The target is a winged helix-turn-helix transcriptional regulator from Segatella, with this sequence: MEQPDLLQVKLTLHIQNEPVNEPVNEPVNERQQAILSTMKQNPSITRENLANKLDVSIATLKRELTSLRKKGYISRRGSDKNGQWIILKNQ

Our starting binder is a nanobody, numbered sequentially along its chain: QVQLQESGGGLVQAGGSLRLSCKASGILLEKLLVTWYRQAPGKERELVALITPKGYIITVDSVKGRFTISRDNVQNTVYLEMNNLKPEDTAVYYCNAFDNRKNLSYWGQGTQVTVSS

Predicted structure:
Amino acid sequence: MEQPDLLQVKLTLHIQNEPVNEPVNEPVNERQQAILSTMKQNPSITRENLANKLDVSIATLKRELTSLRKKGYISRRGSDKNGQWIILKNQ
Amino acid sequence: QVQLQESGGGLVQAGGSLRLSCKASGILLEKLLVTWYRQAPGKERELVALITPKGYIITVDSVKGRFTISRDNVQNTVYLEMNNLKPEDTAVYYCNAFDNRKNLSYWGQGTQVTVSS
């Protein structure tokens, strides 16, 4: 069973049925959840090693990281090469 | 047609063991990101363990050392070996397979695991 575009489905339902004042986390797909789980266990992982472990291109990984950052799930402390990933939201 | 079927759930005493299976047809699990999720009553679904096509494994801290994910490419099946089970592990366990190249996700129907005190 293929899932529909989860972000669009969730946004539609959120607008129609959202309780007043309840915070809403934007959904993450299965690849993004794998990224978050990997970062939690290895906060120093480089983008290159993460892409390799998850079997995705570096370009795809960078787009996923941009998406996760915009959704407020991750931040990075320190430099691009020697920094650490910080998980800001639990999924 | 792609189908995932979980099996191996049931009722077990605390401290016991179960092995869950996720058998696939219509697609090769060896080429997919395969993840076990679980959902307890009243809680959100949570990731438990995953295995990538290259064999990289993540197991979340709450079950690390007790749960082991593995893959049998001949049987086209992914397993979750669960040892030293606790009542907190009670949940419906779901198998998910994600095709990174097609951005497609496949879900099984779930198998119930109930751990009694």

Every structure and every judgment about binding here comes from prediction, and none has been measured.

We begin in the binder's CDR3 with S105N, at a serine that hydrogen-bonds to target E30. The predicted binding call for S105N is a large loss. The variant has no reliable placement on the target, so we cannot read its contacts. Asparagine can form hydrogen bonds too, which suggests that the size and reach of serine matter here.

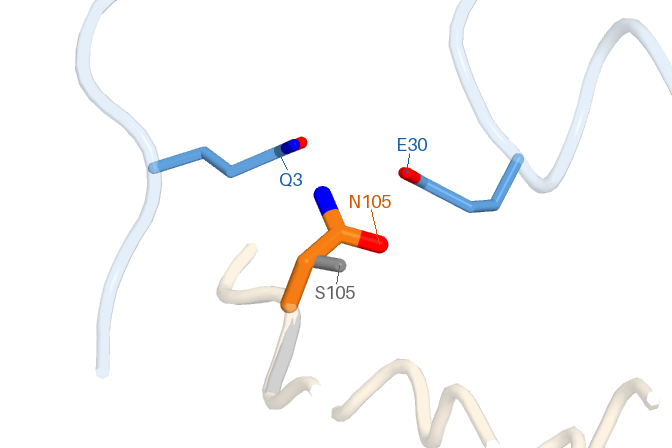
S105N laid onto the earlier design's pose, with the old side chain in gray, the new one in orange, and target Q3 and E30 in blue. Here and below, any dashes link polar atoms that lie close in one sampled model; the text goes by what most predictions agree on, which may be fewer bonds.

Next is P53E/S105Y. Binder P53, in CDR2, rests against target D55, and S105 has its bond to target E30. Compared with the running best, still our starting design, the pair produces much looser predicted binding, and the pose is uncertain. Glutamate may repel the target's aspartate, and tyrosine may be too bulky at 105, but we cannot separate the two effects.

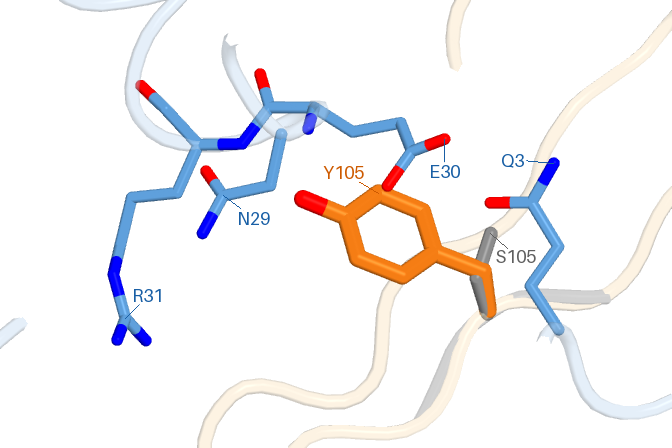
S105Y laid onto the earlier design's pose, with target Q3, N29, E30 and R31.

Now take N96Y, at a CDR3 asparagine that also lies against target E30. For the binder carrying N96Y, the modelled association is strongly disfavored relative to the running best. No dependable complex emerges. Perhaps there is too little room beside that glutamate for an aromatic ring.

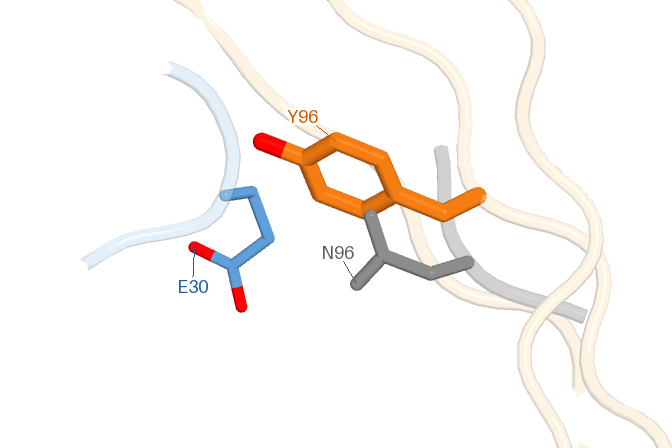
N96Y beside target E30.

In Y56F/K102R, the CDR2 tyrosine lies against target T38 and K53, while the CDR3 lysine has no lasting contact with the target. Together the mutations increase the binder's predicted affinity, and this becomes the running best. F56 keeps the tyrosine's contacts and adds target L54, while R102 still finds no steady partner. Removing the hydroxyl may let the ring settle against nonpolar atoms, although an indirect contribution from the arginine remains possible.

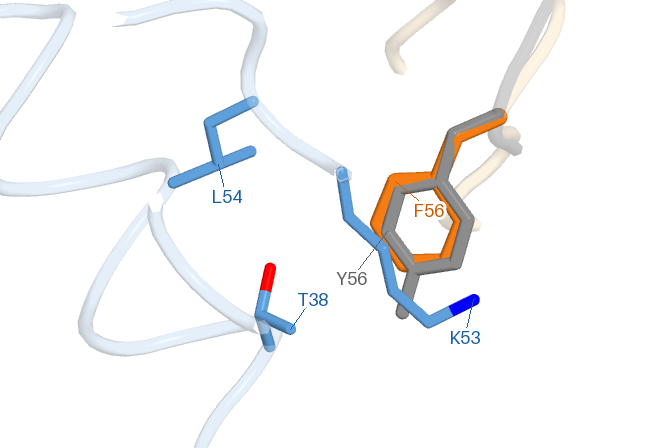
Y56F with target T38, K53 and L54.

On that background comes F98E/S105P. Binder F98, in CDR3, leans on target E30 and R31, and S105 bonds to the same E30. The computed consequence for complex formation is a large loss, with no trustworthy pose. Either mutation could be responsible: glutamate trades a ring for a negative charge near an acidic residue, and proline removes a hydroxyl while constraining the backbone.

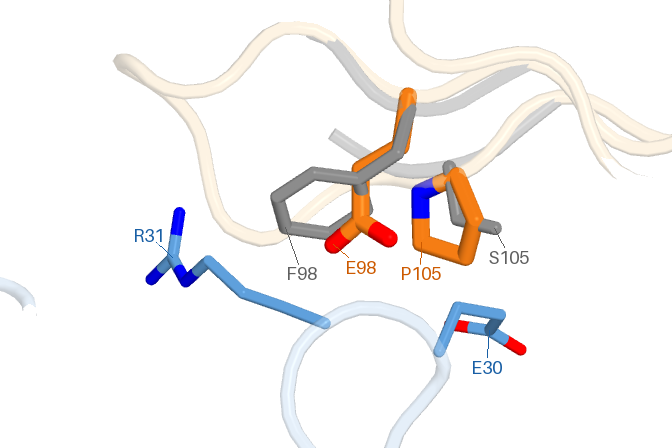
F98E/S105P laid onto the earlier design's pose, with target E30 and R31.

Let's move to CDR2 for T52I/P53T. Binder T52 hydrogen-bonds to the backbone of target K53 and touches target L54, while binder P53 meets target D55. The predicted call is a large loss, and the binder's position is unresolved. Isoleucine may crowd the target's backbone, though the mutation next door could also disturb the loop.

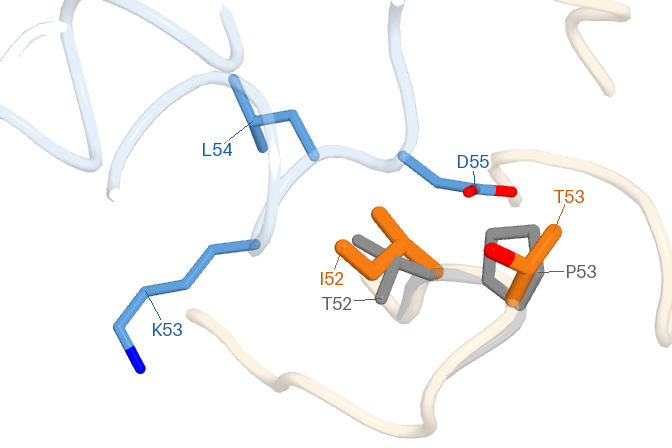
T52I/P53T laid onto the earlier design's pose, with target K53, L54 and D55.

F98Y adds a hydroxyl to the binder ring that lies against target E30 and R31. Set against the running best, it produces looser predicted binding. The tyrosine touches those same residues, so the contacts don't explain the difference. One possibility is that the hydroxyl gives up some water without finding a good partner in return.

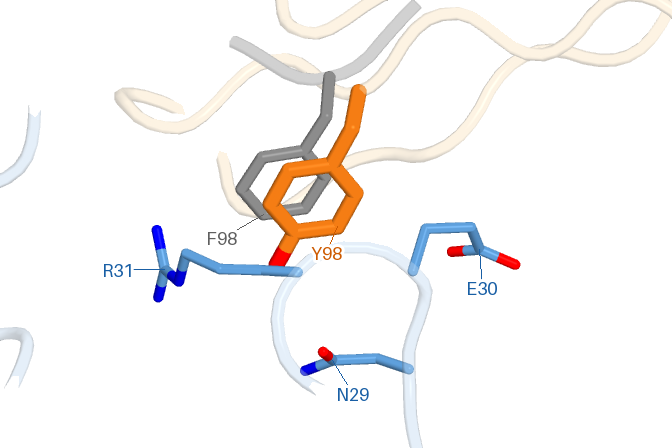
F98Y with target N29, E30 and R31.

L50D/F98Y combines that mutation with one at the CDR2 leucine that covers target A34. This variant's association is predicted to be heavily disfavored, and it has no well-defined pose. Since F98Y alone costs less, the added damage points to L50D. The likely trouble is a charged group facing the methyl of an alanine, which offers it nothing to bond with.

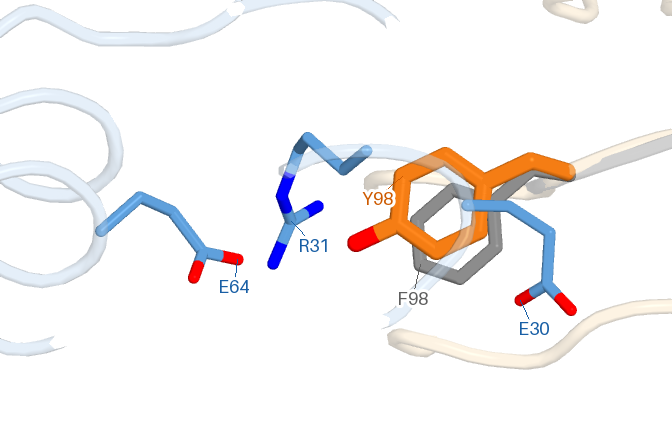
F98Y laid onto the earlier design's pose, with target E30, R31 and E64.

Consider V34T/I58D. Binder V34, in CDR1, makes no consistent target contact, and I58, in CDR2, sits against target T38 and Q41. The pair sharply decreases the expected affinity, leaving no reliable complex to inspect. Aspartate's charge may be poorly accommodated on this helix, or threonine may unsettle the nanobody's own packing.

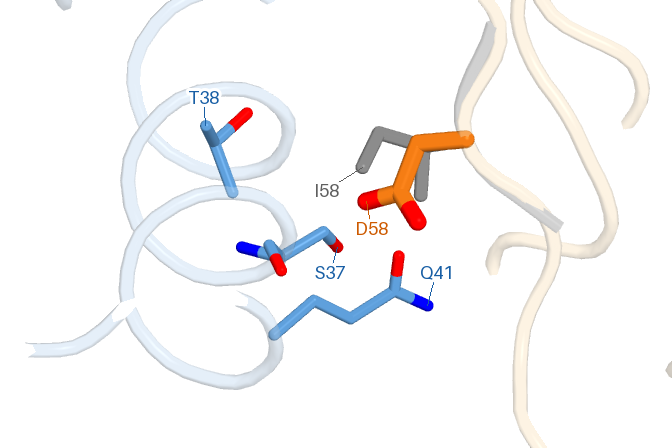
I58D laid onto the earlier design's pose, with target S37, T38 and Q41.

L50H/S105K replaces the leucine over target A34 and the serine bonded to target E30. For complex formation, the modelled result is a large loss, and the pose is in doubt. You might expect lysine to pair with that glutamate, but opposite charges need a geometry that fits. Lysine may be too long, or histidine too polar and awkward in shape for the alanine patch.

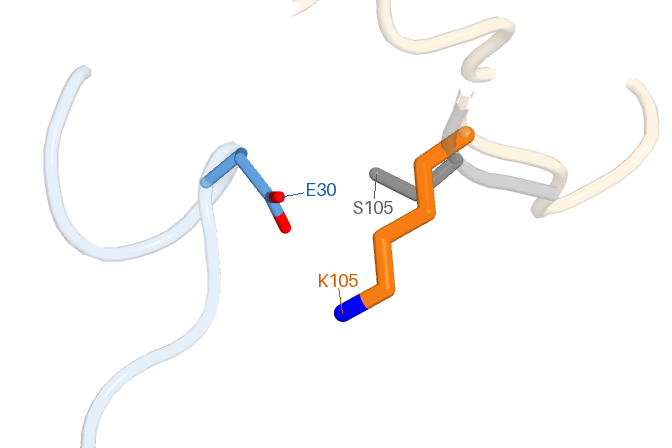
S105K beside target E30.

With I58T/N96H, we change the isoleucine against target T38 and Q41 and the asparagine against target E30. The computed binding call is a large loss, without a credible placement. A ring at binder position 96 may again be too much, as N96Y suggests, but the smaller side chain at 58 could share the blame.

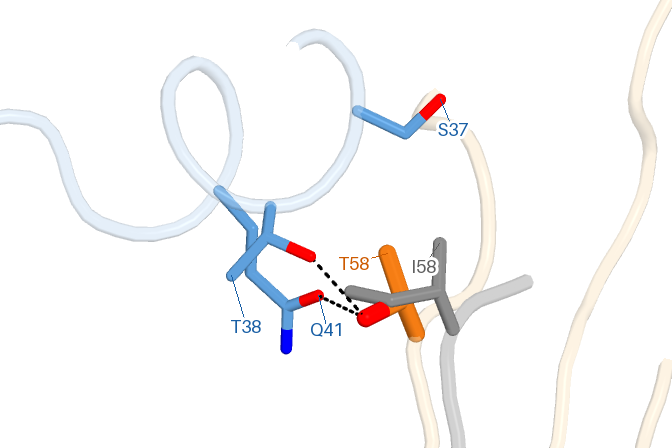
I58T with target S37, T38 and Q41.

Now P53S, at the binder proline resting on target D55. Compared with the running best, it produces tighter predicted binding, and we carry it forward alongside Y56F/K102R. The serine hydrogen-bonds to target D55. Elsewhere, binder L33 picks up target A34, and binder F56 lets go of target L54. A small donor facing a carboxylate is a plausible reason for the gain. Threonine could donate too, but we have seen it only alongside T52I.

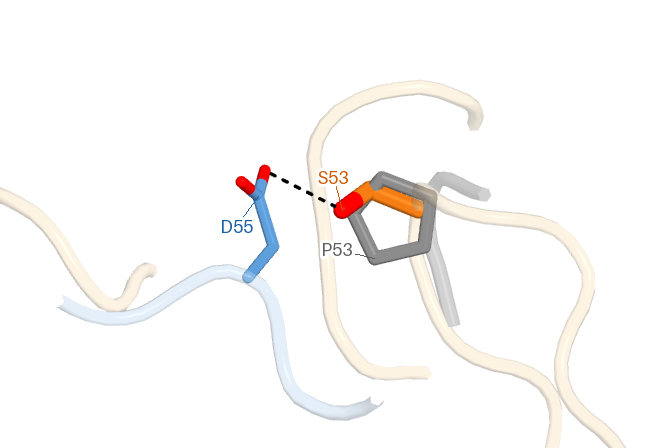
P53S beside target D55, with the old binder laid onto the new pose.

N100Q lengthens a CDR3 side chain by a methylene. Binder N100 hydrogen-bonds to target R31 through its backbone and side chain, bonds to the backbone of target L54, and touches target V56. With glutamine, the modelled association is strongly disfavored. All those contacts survive, yet binder L33 loses target A34, and framework W107 loses target E30. The longer side chain may keep its bonds at the price of shifting the rest of the binder.

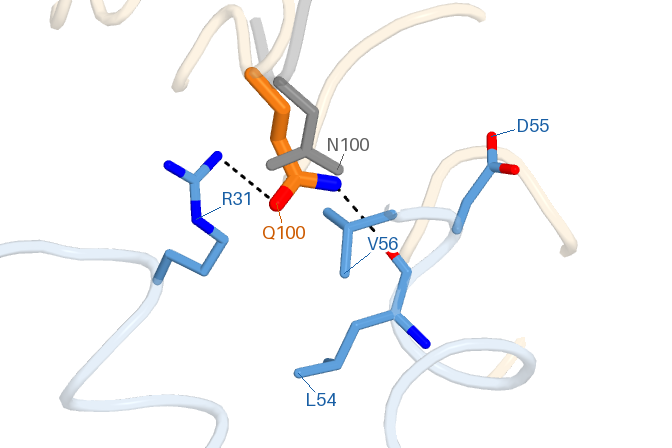
N100Q with target R31, L54, D55 and V56.

F56Q/F98E replaces the binder's ring against target T38 and K53 and its ring against target E30 and R31. These mutations greatly decrease the predicted affinity, and no convincing pose remains. Flexible polar side chains probably cannot supply the broad packing surface of phenylalanine, though this variant cannot tell us which site matters more.

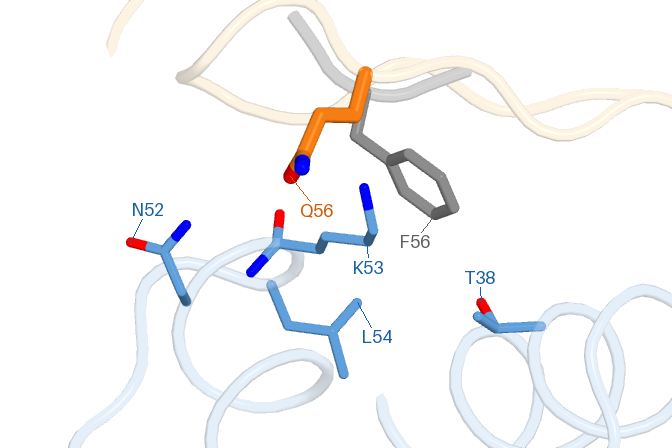
F56Q laid onto the earlier design's pose, with target T38, N52, K53 and L54.

N100Y returns us to the asparagine that links target R31 with target L54 and V56. The expected consequence for the complex is a large loss, with the binder's placement unclear. Read together with the glutamine result, this suggests a site fitted to a short amide, with little tolerance for extra length or bulk.

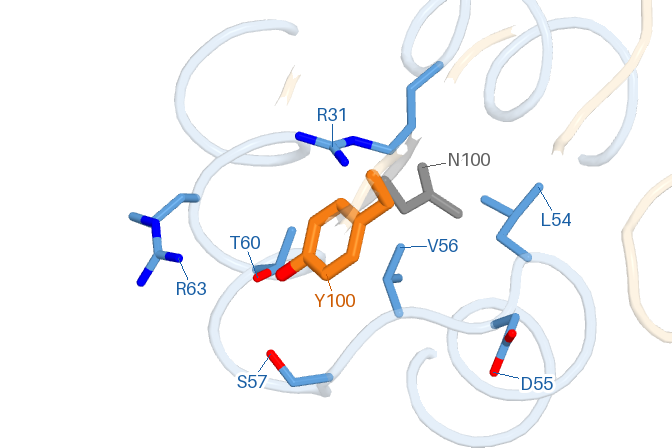
N100Y laid onto the earlier design's pose, with target residues including R31, L54, D55 and V56.

Next comes T52A/I58N. Binder T52 bonds to the backbone of target K53 and touches target L54, while binder I58 lies against target T38 and Q41. The predicted binding call is a gain, and both mutations join the running best.

Binder A52 only grazes target K53 and L54, but N58 now hydrogen-bonds to the backbone and side chain of target S37. Around them, binder L47 reaches target S37, binder F56 regains target L54, and binder K64 bonds to target Q41. Binder L33 leaves target A34, and binder Y37 loses its hydrogen bond to target Q33. A neutral amide may suit this helix, since it can donate where aspartate cannot and reaches farther than threonine. Alanine may also give the loop room to settle, so neither mutation gets sole credit.

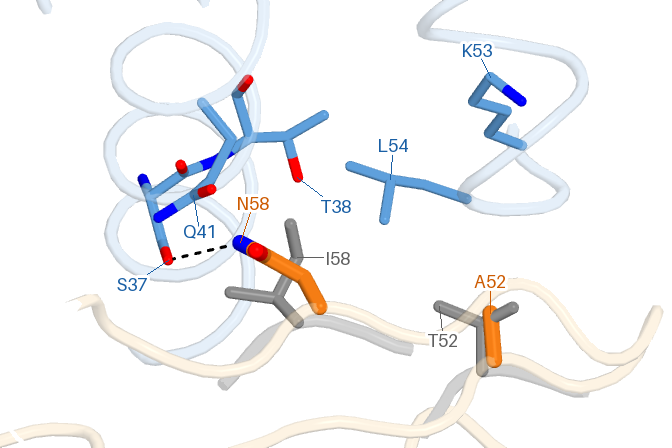
T52A/I58N with target S37, T38, Q41, K53 and L54.

Here is F56Q by itself, at the binder ring that now touches target T38, K53 and L54. Relative to the running best, it produces far looser computed binding, with no dependable pose. This time the loss belongs to position 56 alone. The ring probably supplies nonpolar packing against the target's threonine methyl, lysine stem and leucine that glutamine cannot match.

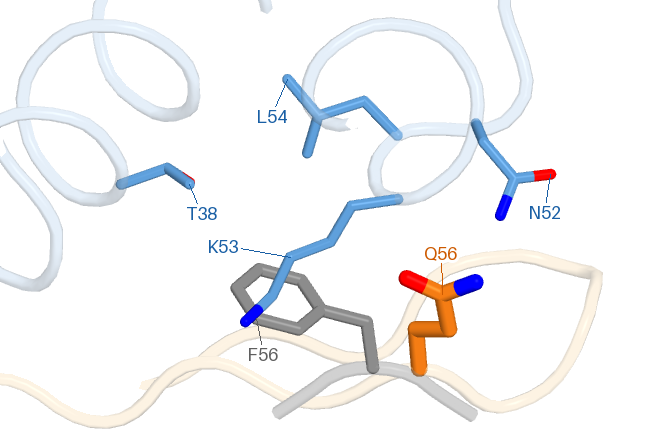
F56Q with target T38, N52, K53 and L54.

F98I/N103K changes two CDR3 partners of target R31: the phenylalanine leans on it, and the asparagine hydrogen-bonds to it. The predicted association is strongly disfavored relative to the running best. Binder I98 touches target E30 and R31, but K103 gives up the hydrogen bond and sits near the positive charge of target R63. Binder R101 gains a salt bridge to target D55, while binder N100 loses its bond to that residue's backbone and binder Y37 loses target E30. Charge repulsion and the missing ring could both contribute, and the new salt bridge does not make up for the losses.

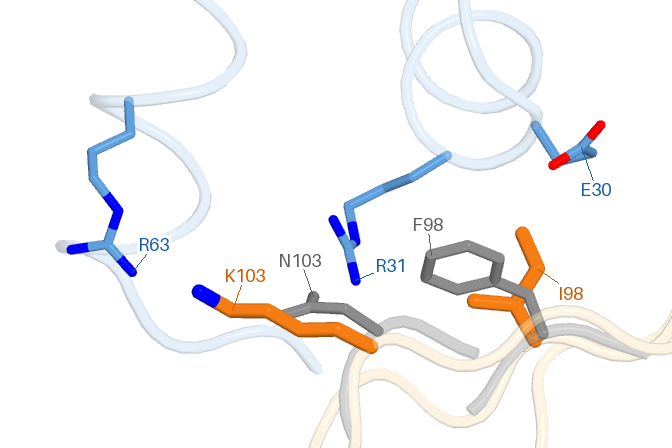
F98I/N103K with target E30, R31 and R63.

F56Y/T59R puts a hydroxyl back on the ring against target T38, K53 and L54, and replaces a CDR2 threonine whose backbone bonds to target Q41. The modelled consequence for complex formation is a loss. Both new residues keep the old contacts, so these offer no explanation. The result agrees with a preference for phenylalanine at binder position 56, but each comparison with tyrosine includes another mutation.

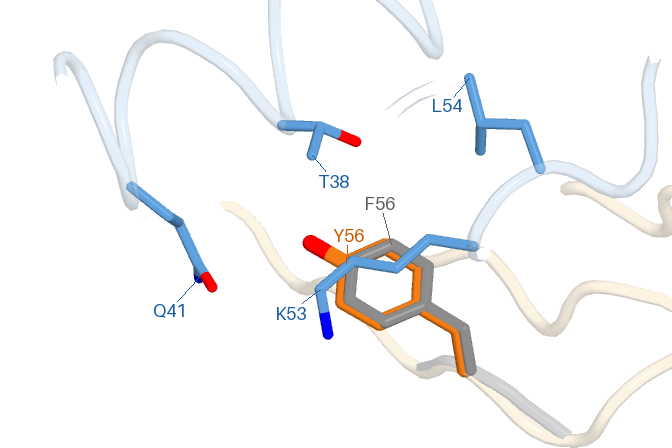
F56Y with target T38, Q41, K53 and L54, with the old binder laid onto the new pose.

The best design overall carries T52A/P53S/Y56F/I58N/K102R. Its interface is modelled with confidence, and it is predicted to bind far better than the starting design.

Here is its sequence: QVQLQESGGGLVQAGGSLRLSCKASGILLEKLLVTWYRQAPGKERELVALIASKGFINTVDSVKGRFTISRDNVQNTVYLEMNNLKPEDTAVYYCNAFDNRRNLSYWGQGTQVTVSS

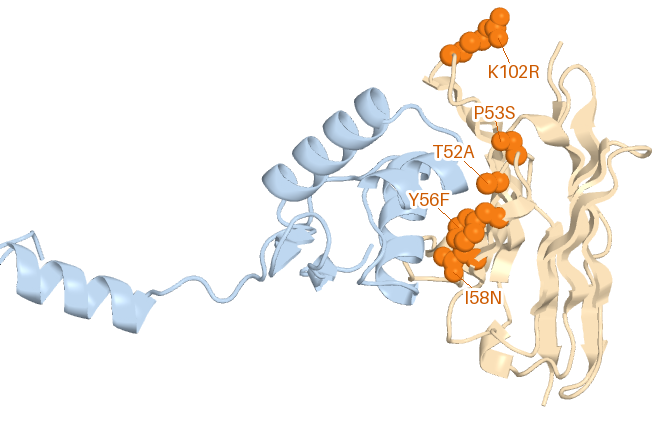
The whole final complex, with the target in pale blue, the binder in pale orange, and the side chains that differ from the start as orange spheres.

So what does this target want from a binder? Around target E30 and R31, the predictions favor the CDR3 contacts we start with: compact polar side chains at binder N96 and S105, a plain aromatic ring at F98, and short amides at N100 and N103. N100 also ties the binder to the backbone of target L54 and D55.

In CDR2, they favor nonpolar packing from binder L50 on target A34 and from binder F56 on target T38, K53 and L54. Beside that packing they favor small, neutral hydrogen-bonding groups: binder S53 for target D55, and binder N58, in company with A52, for target S37. Binder K54 adds a salt bridge to target D55, and framework residues contact target E30, Q33, S37 and Q41, though no variant tests those binder positions.

The predictions argue against larger side chains at binder positions 96, 100 and 105, against glutamine at 56, and against a hydroxyl on the ring at 98. With less certainty, because those mutations come in pairs, they also discourage negative charge at 50, 53, 58 or 98, and positive charge at 103, near target R63.